# A nanobody against a peptidase A2 domain

The target is a peptidase A2 domain-containing protein from Bacillota, possibly just one domain of it.

Target sequence: MKIRLENGLPIVSLRIEYRDKKIELDNVLIDTGSSNTIIDADLAGDVGIEIDPIKGKAKRMYGVGGESELCYEQPVSRLKIDSKILEEFRLQLGITRETYGFDAILGSDYFISQKSIIDYKTYSIK

Starting nanobody: DVQLVESGGGLVQPGGSLRLSCAASESLSRIKNMAWYRQGPGEQRELVAVINSSGSTNYADSVKGRFTISRDNAKNMVYLLMSNLRPEDTAVYYCNRLNARPWGQGTQVTVSS

Predicted starting complex, target first:
């Protein structure tokens, strides 16, 4: 992934594939200060990731200022993000585009699970 | 922005029933997931029910078996049918996409003898 700086924030474009569908996300925030990865629920739905009424549940997420947000969290298997395949990844779904202006937020859970390197010298994620 | 207007709240006795309505300003066919939330006195807002685009539903444990969420995409409506109401169900009820902002004004449900 290549990093762009937008208003000082690290933004990437990435491709999500799930089952037989794929979508390009152009406005994804890299946020190592977030423990969880969130994909916009409507965009996730476009690749067939909808609320799982059996395995999913609401989760309350707390921000730095102490405000909380409700997200819907569910396990998703065989989620492909660019070249990386995630098995049984606990994905959060929320309306990030209208709330924060991002298509998704990649959190520490993604980078730890994939053993990624965030390189600000080359503006890339390996 | 999708604007959502909740209605149908009121005063009801324990064991009673009420149907809440949510009118959307845009076509619901583009919206994958719709939800009902509630906020009781002095409490944080909590998710009550969710429905996806295929009509599959999930509920909070406290309302499972008593509440039914539904959607009518042709009428741009989402509903919450509440039955066997309890005093603990007293809250302002909000319709929304999954945790989108801004929130509507909500509709007050009061369960009191």
């Amino acid at each position: 992934m290549k990093i762009r700086l937008e208003n000082g924030l690290p933004i990437v474009s990435l491709r999500i594939e799930y089952r037989d569908k794929k979508i390009e996300l152009d406005n994804v925030l890299i946020d190592t200060g977030s423990s969880n990865t969130i994909i916009d629920a409507d965009l996730a739905g476009d690749v067939g990731i909808e609320i799982d009424p059996i395995k999913g549940k609401a989760k309350r997420m707390y921000g730095v200022g102490g405000e909380s947000e409700l997200c819907y969290e569910q396990p998703v298997s065989r989620l492909k993000i660019d070249s990386k395949i995630l098995e049984e990844f606990r994905l959060q779904l929320g309306i990030t585009r209208e709330t924060y202006g991002f298509d998704a937020i990649l959190g520490s859970d993604y980078f730890i699970s994939q053993k990624s390197i965030i390189d600000y010298k080359t503006y890339s994620i390996k | 922005d999708v604007q959502l207007v909740e209605s149908g709240g009121g005063l009801v006795q324990p064991g009673g029933s009420l149907r809440l309505s949510c009118a959307a300003s845009e076509s619901l066919s583009r919206i994958k997931n719709m939800a009902w939330y509630r906020q009781g006195p002095g409490e944080q807002r909590e998710l009550v029910a969710v429905i996806n685009s295929s009509g599959s539903t999930n509920y909070a444990d406290s309302v499972k078996g008593r509440f039914t969420i539904s959607r009518d995409n042709a009428k741009n409506m989402v509903y919450l049918l509440m039955s066997n109401l309890r005093p603990e169900d007293t809250a302002v009820y909000y319709c929304n996409r999954l945790n989108a902002r801004p929130w509507g004004q909500g509709t007050q449900v009061t369960v009191s003898s």

The site spans acidic helical residues (Asp42, Asp46, Glu98), a loop carrying Glu50 and Ile51, and strands bearing Leu70, Tyr72 and Leu93. All structures and binding effects here are computed predictions, not laboratory measurements.

Each mutant is compared with the parent, the best design so far. Changed residues belong to the nanobody, and the residues they contact to the target. Numbering is sequential along each chain rather than antibody-specific.

## The CDR loops and the acidic residues

Ser56 grazes Pro53, Asn58 hydrogen-bonds to Tyr72 and the target backbone, and Arg97 forms salt bridges with Asp42 and Glu98. What do Ser56→Met, Asn58→Phe and Arg97→Leu do?

Result: The mutant is predicted to bind more weakly and has no reliable placement. Greasy side chains probably cannot replace those polar bonds.

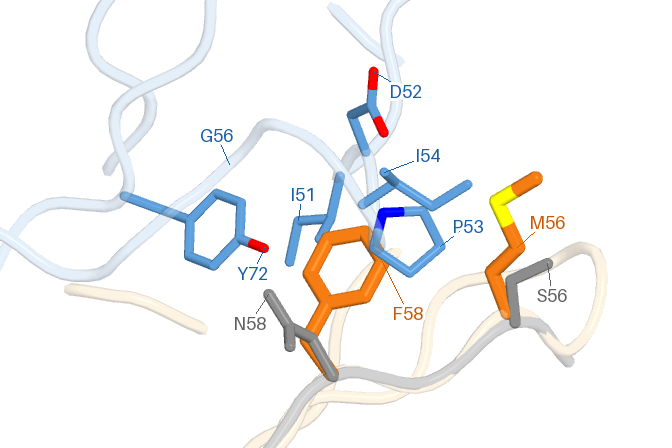
Asn58→Phe and Ser56→Met overlaid on the parent's pose near target Pro53 and Tyr72, with old side chains gray, new ones orange and target residues blue. Here and below, any dashes link polar atoms that lie close in one sampled model; the description keeps to bonds found in a majority of the models.

Asn33 rests on Ile51, Asn52 on Glu50, and Arg101 pairs with Glu69. How do Asn33→Asp, Asn52→Phe and Arg101→Phe fare?

Result: The modelled interface deteriorates, leaving the pose uncertain. A more negative binder may suit this acidic site poorly.

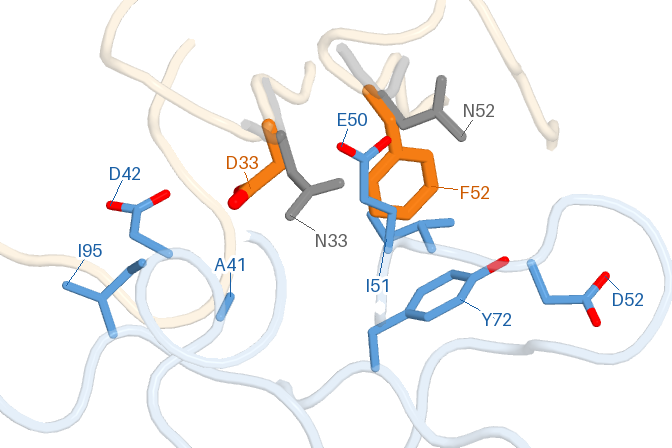
Asn52→Phe and Asn33→Asp overlaid near target Glu50 and Ile51.

Lys32 pairs with Asp46, Arg97 with Asp42 and Glu98, and Leu98 touches Ile51. What follows from Lys32→Trp, Arg97→Ile and Leu98→Ile?

Result: The changes are expected to hurt, and no dependable pose emerges. Lost charge pairing is a plausible cause.

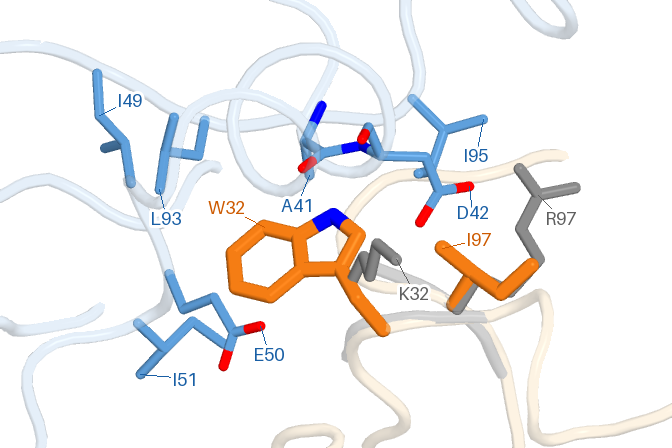
Lys32→Trp and Arg97→Ile overlaid near target Asp42 and Ile95.

## Around target Ile51

Ile31 has no steady partner, Asn52 lies on Glu50 and Leu98 on Ile51. What about Ile31→Lys, Asn52→Lys and Leu98→Phe?

Result: Predicted binding weakens despite the added positive charge. Without a trustworthy pose, contacts cannot explain why.

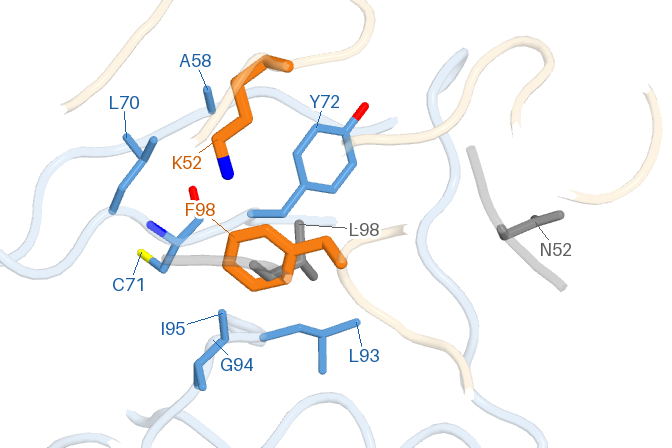
Leu98→Phe and Asn52→Lys, with target Tyr72 and Leu93.

Val50 sits against Ile51 and Tyr72, Ser53 hydrogen-bonds to Glu50, and Arg97 holds its salt bridges. How does the site take Val50→Met, Ser53→Tyr and Arg97→Phe?

Result: The modelled interface deteriorates, with no settled placement. Extra bulk and lost polar bonds may both contribute.

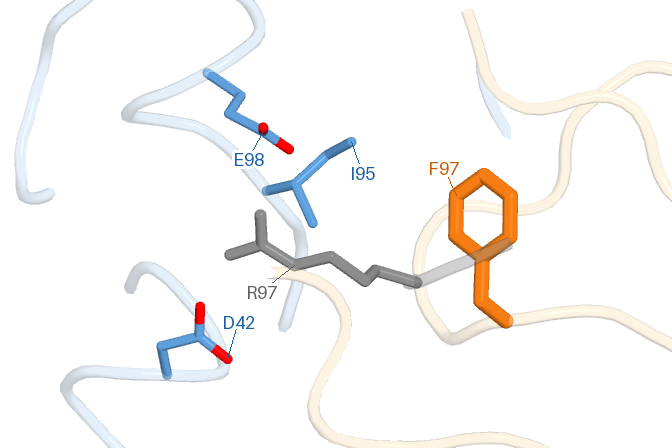
Arg97→Phe near target Asp42, Ile95 and Glu98.

Ile31 makes no lasting contact, while Asn33 and Val50 both meet Ile51. What is the effect of Ile31→Gly, Asn33→Gln and Val50→Ile?

Result: Weaker binding is predicted. The pose is unresolved, and so is the cause.

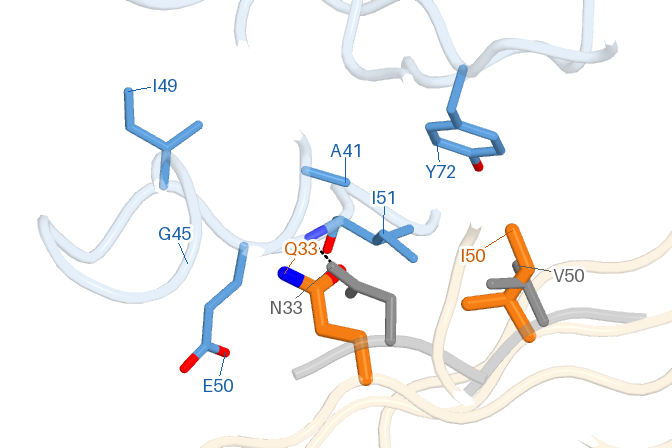
Asn33→Gln and Val50→Ile near target Ile51 and Tyr72.

Asn33 and Leu98 lean on Ile51, and Asn52 on Glu50. What happens with Asn33→Phe, Asn52→Tyr and Leu98→Phe?

Result: This mutant is predicted to bind far more tightly and becomes the parent. Phe33 covers Ala41, Asp42 and Ile51, while Tyr52 stays on Glu50 and hydrogen-bonds to the Ile51 backbone. Phe98 spreads across Ala41, Ile51, Cys71, Tyr72, Leu93 and Gly94. Binder Ser56 and Asn58 gain hydrogen bonds to Glu50, though Arg101 loses Glu69.

The rings probably bury a hydrophobic patch that smaller residues leave exposed. Phe98 also appeared in a weaker mutant, so the credit belongs to the combination.

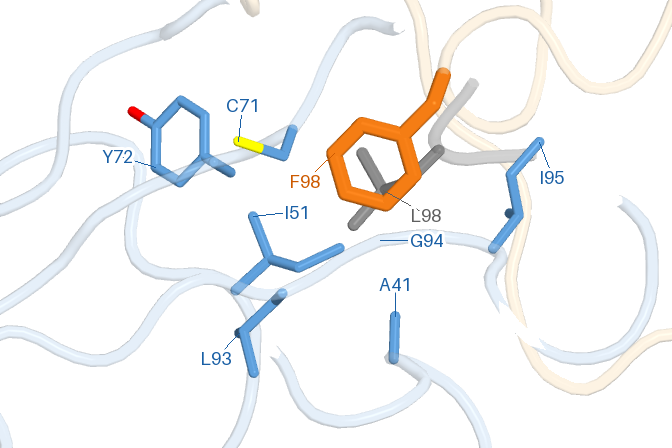
Leu98→Phe among target Ala41, Ile51, Tyr72 and Leu93.

## From the acidic helices to the strands

Lys32 pairs with Asp46 and Arg97 with Asp42 and Glu98, while Arg101 now has no steady partner. What do Lys32→Pro, Arg97→Lys and Arg101→Lys bring?

Result: They are expected to hurt badly, and the pose becomes unreliable. Proline removes a charge and may distort CDR1, while lysine may not reproduce arginine's bonding geometry.

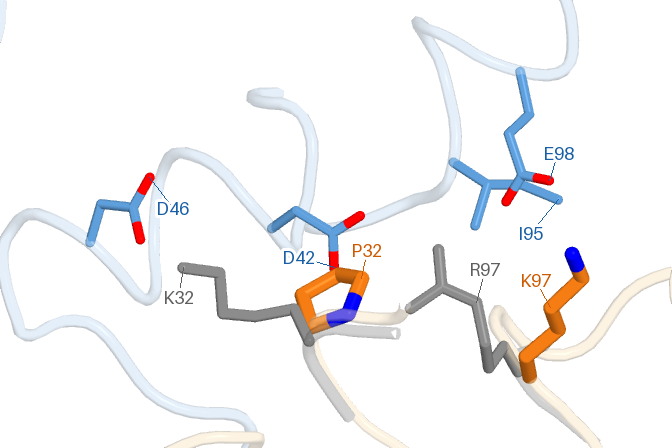
Lys32→Pro and Arg97→Lys overlaid near target Asp42, Asp46 and Glu98.

Lys32 contacts Asp42 and Asp46, Tyr59 brushes Pro53 and Ile54, and Asn99 skims Glu69, Leu70 and Ile95. How do Lys32→Arg, Tyr59→Ile and Asn99→His compare?

Result: Much weaker binding is predicted, without a credible pose. The parent's contacts offer no clear explanation.

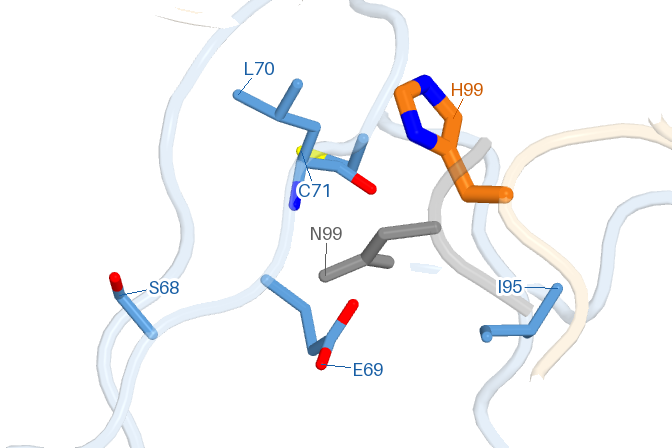
Asn99→His beside target Glu69, Leu70 and Ile95.

Tyr52 engages Glu50 and Ile51, Ser54 grazes Glu50, and Arg97 bridges Asp42 and Glu98. What comes of Tyr52→Glu, Ser54→Asp and Arg97→Leu?

Result: The modelled interface deteriorates sharply and its geometry is uncertain. The new acids probably repel Glu50, and leucine cannot form salt bridges.

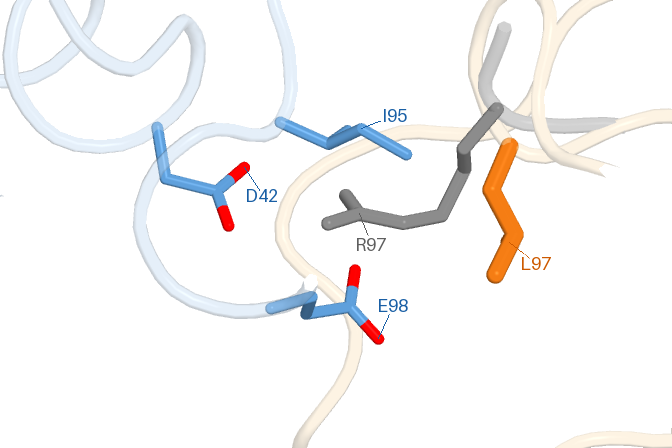
Arg97→Leu overlaid near target Asp42, Ile95 and Glu98.

Phe33 and Phe98 cover the patch around Ala41 and Ile51, and Asn99 lightly meets Leu70. Where do Phe33→Asn, Phe98→Ile and Asn99→Ala lead?

Result: Predicted binding is far weaker. Asn33 hydrogen-bonds to Asp42, Ile98 packs only against Ile51, and Ala99 makes glancing contacts. The shrunken hydrophobic coverage suggests that the rings matter.

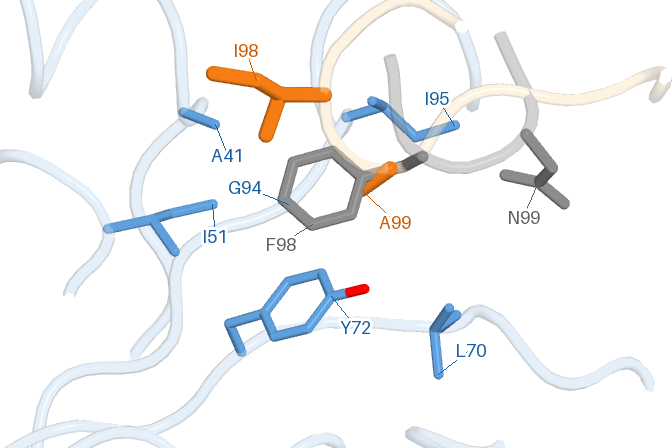
Phe98→Ile and Asn99→Ala near target Ile51, Leu70 and Tyr72, with the parent overlaid on the mutant's pose.

## Target Glu50 and its neighbours

Ser56 and Asn58 both hydrogen-bond to Glu50, and Arg97 pairs with Asp42 and Glu98. What do Ser56→Asp, Asn58→Asp and Arg97→Pro do?

Result: A large loss in binding is expected, with no convincing placement. Acids replace hydrogen-bond donors beside Glu50, likely repelling it, and proline forfeits the salt bridges.

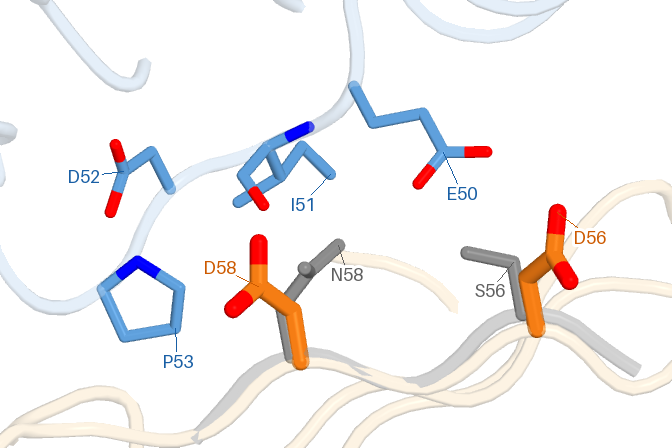
Asn58→Asp and Ser56→Asp overlaid near target Glu50, Ile51 and Pro53.

Tyr52 lies on Glu50 and bonds to the Ile51 backbone, Ser54 brushes Glu50, and Asn99 skims Glu69 and Leu70. How do Tyr52→Ser, Ser54→Arg and Asn99→Ser fare?

Result: The modelled interface improves, making this the new parent. The pose shifts: Ser52 hydrogen-bonds to Glu50, and Arg54 forms a salt bridge with it despite the like charge of nearby target Lys21. Ser99 rests on Glu69 and bonds to the Leu70 backbone. Better pairing with Glu50 may contribute, though no change is tested alone.

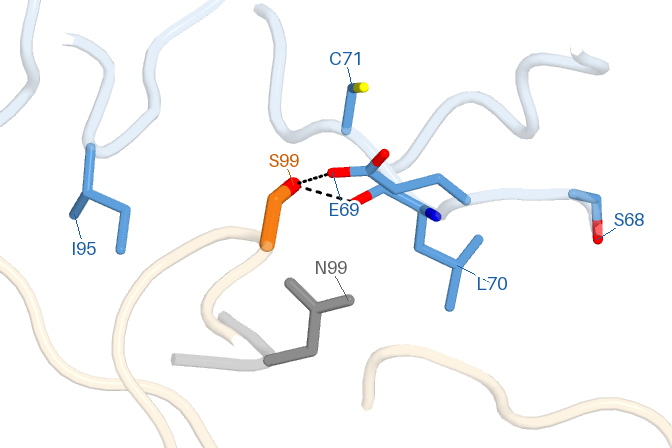
Asn99→Ser beside target Glu69 and Leu70.

Arg30 grazes Asp42, Arg54 pairs with Glu50, and Arg97 now touches Ile95 and pairs with Glu98. What about Arg30→Asn, Arg54→His and Arg97→His?

Result: The mutant is predicted to bind much more weakly. Asn30 still grazes Asp42, His54 hydrogen-bonds to Glu50 and His97 to Asp42, but the salt bridges disappear. Mostly neutral histidine seems a poor substitute for arginine here.

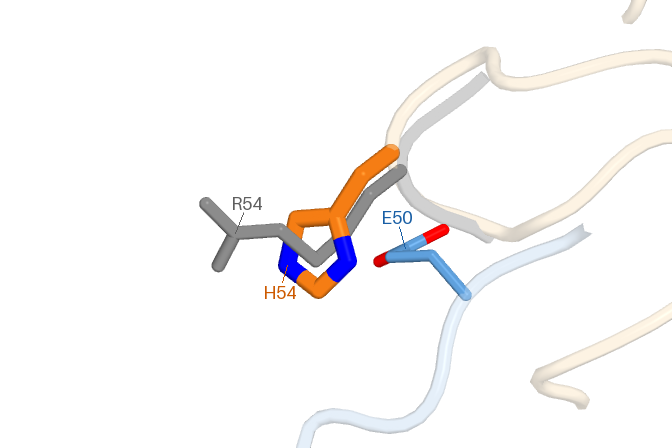
Arg54→His beside target Glu50.

## Across the hydrophobic patch

Ser56 bonds to Glu50 and the Ile51 backbone, Phe98 covers Ala41, Tyr72 and Leu93, and Ala100 brushes Ile95. What follows from Ser56→Arg, Phe98→Gly and Ala100→Asn?

Result: These changes are expected to hurt greatly, and no firm pose remains. Glycine presumably leaves a cavity, and arginine may crowd the serine's place.

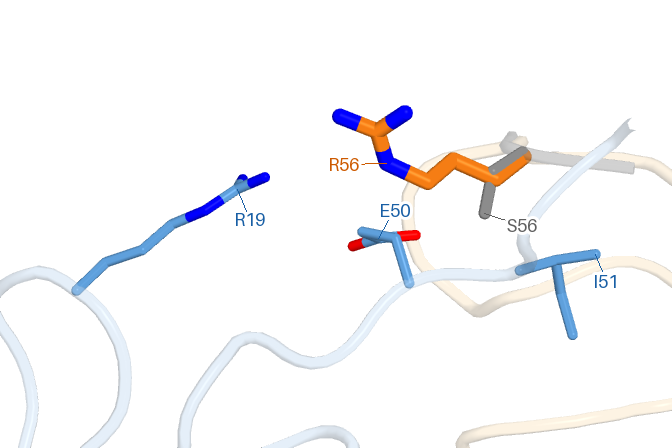
Ser56→Arg overlaid near target Arg19, Glu50 and Ile51.

Lys32 contacts Asp42, Gly45 and Asp46, Ser56 holds Glu50 and Ile51, and Phe98 spans Ala41, Tyr72 and Leu93. How do Lys32→Arg, Ser56→Asn and Phe98→Ile compare?

Result: The modelled interface deteriorates, although binder Arg97 regains Asp42. Arg32 preserves the lysine's contacts, but Asn56 keeps only its Glu50 bond and Ile98 packs only on Tyr72. The losses at these last positions are the likelier cause.

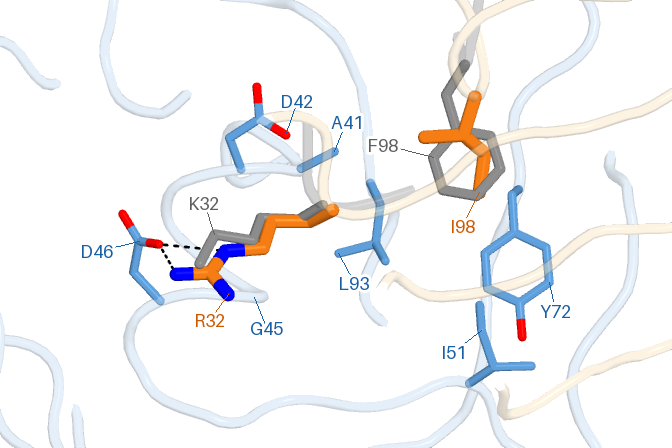
Lys32→Arg and Phe98→Ile near target Asp46, Tyr72 and Leu93.

Phe33 covers Ala41, Gly45, Ile51 and Leu93, Arg97 pairs with Glu98, and Ser99 bonds to the Leu70 backbone. What happens with Phe33→Met, Arg97→Lys and Ser99→Leu?

Result: Far weaker binding is predicted, with the placement in doubt. Methionine lacks the flat ring, and leucine may be too bulky beside the strand.

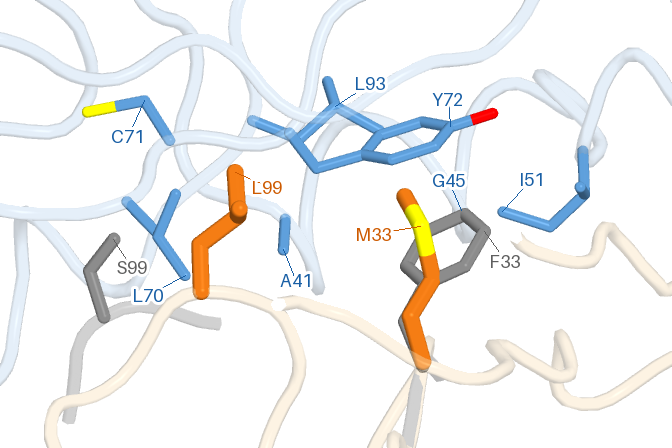
Ser99→Leu and Phe33→Met overlaid near target Ile51, Leu70 and Leu93.

## What this target wants

The best design carries Asn33→Phe, Asn52→Ser, Ser54→Arg, Leu98→Phe and Asn99→Ser. It is predicted to bind far more tightly than the start, with a confidently modelled interface.

Final nanobody: DVQLVESGGGLVQPGGSLRLSCAASESLSRIKFMAWYRQGPGEQRELVAVISSRGSTNYADSVKGRFTISRDNAKNMVYLLMSNLRPEDTAVYYCNRFSARPWGQGTQVTVSS

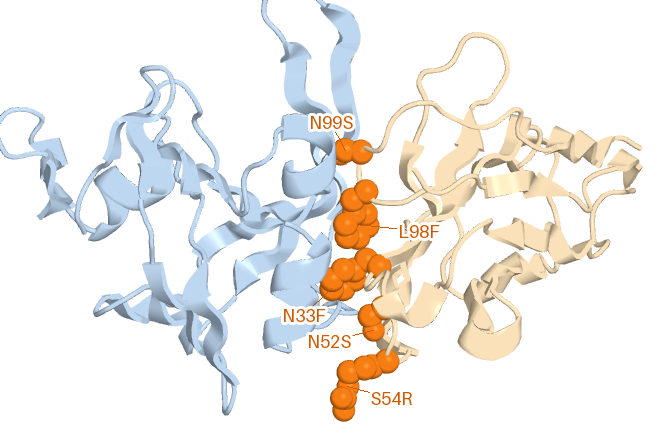
The final complex, with the target pale blue, the binder pale orange and side chains that differ from the start as orange spheres.

The predictions favor aromatic rings at binder positions 33 and 98, covering target Ala41, Ile51, Tyr72 and Leu93. Around them, they favor positive side chains facing target acids: Lys32 to Asp46, Arg54 to Glu50 and Arg97 to Glu98. Small polar side chains suit positions 52 and 56 beside target Glu50, and 99 beside Leu70. The unchanged framework also contacts target Ala58, Arg60 and Leu70.

They argue against acids near target Glu50, smaller or non-aromatic replacements for the rings, and replacing binder Arg97, since every mutant lacking it is predicted to bind more weakly. Because changes always come in groups, these preferences remain inferences.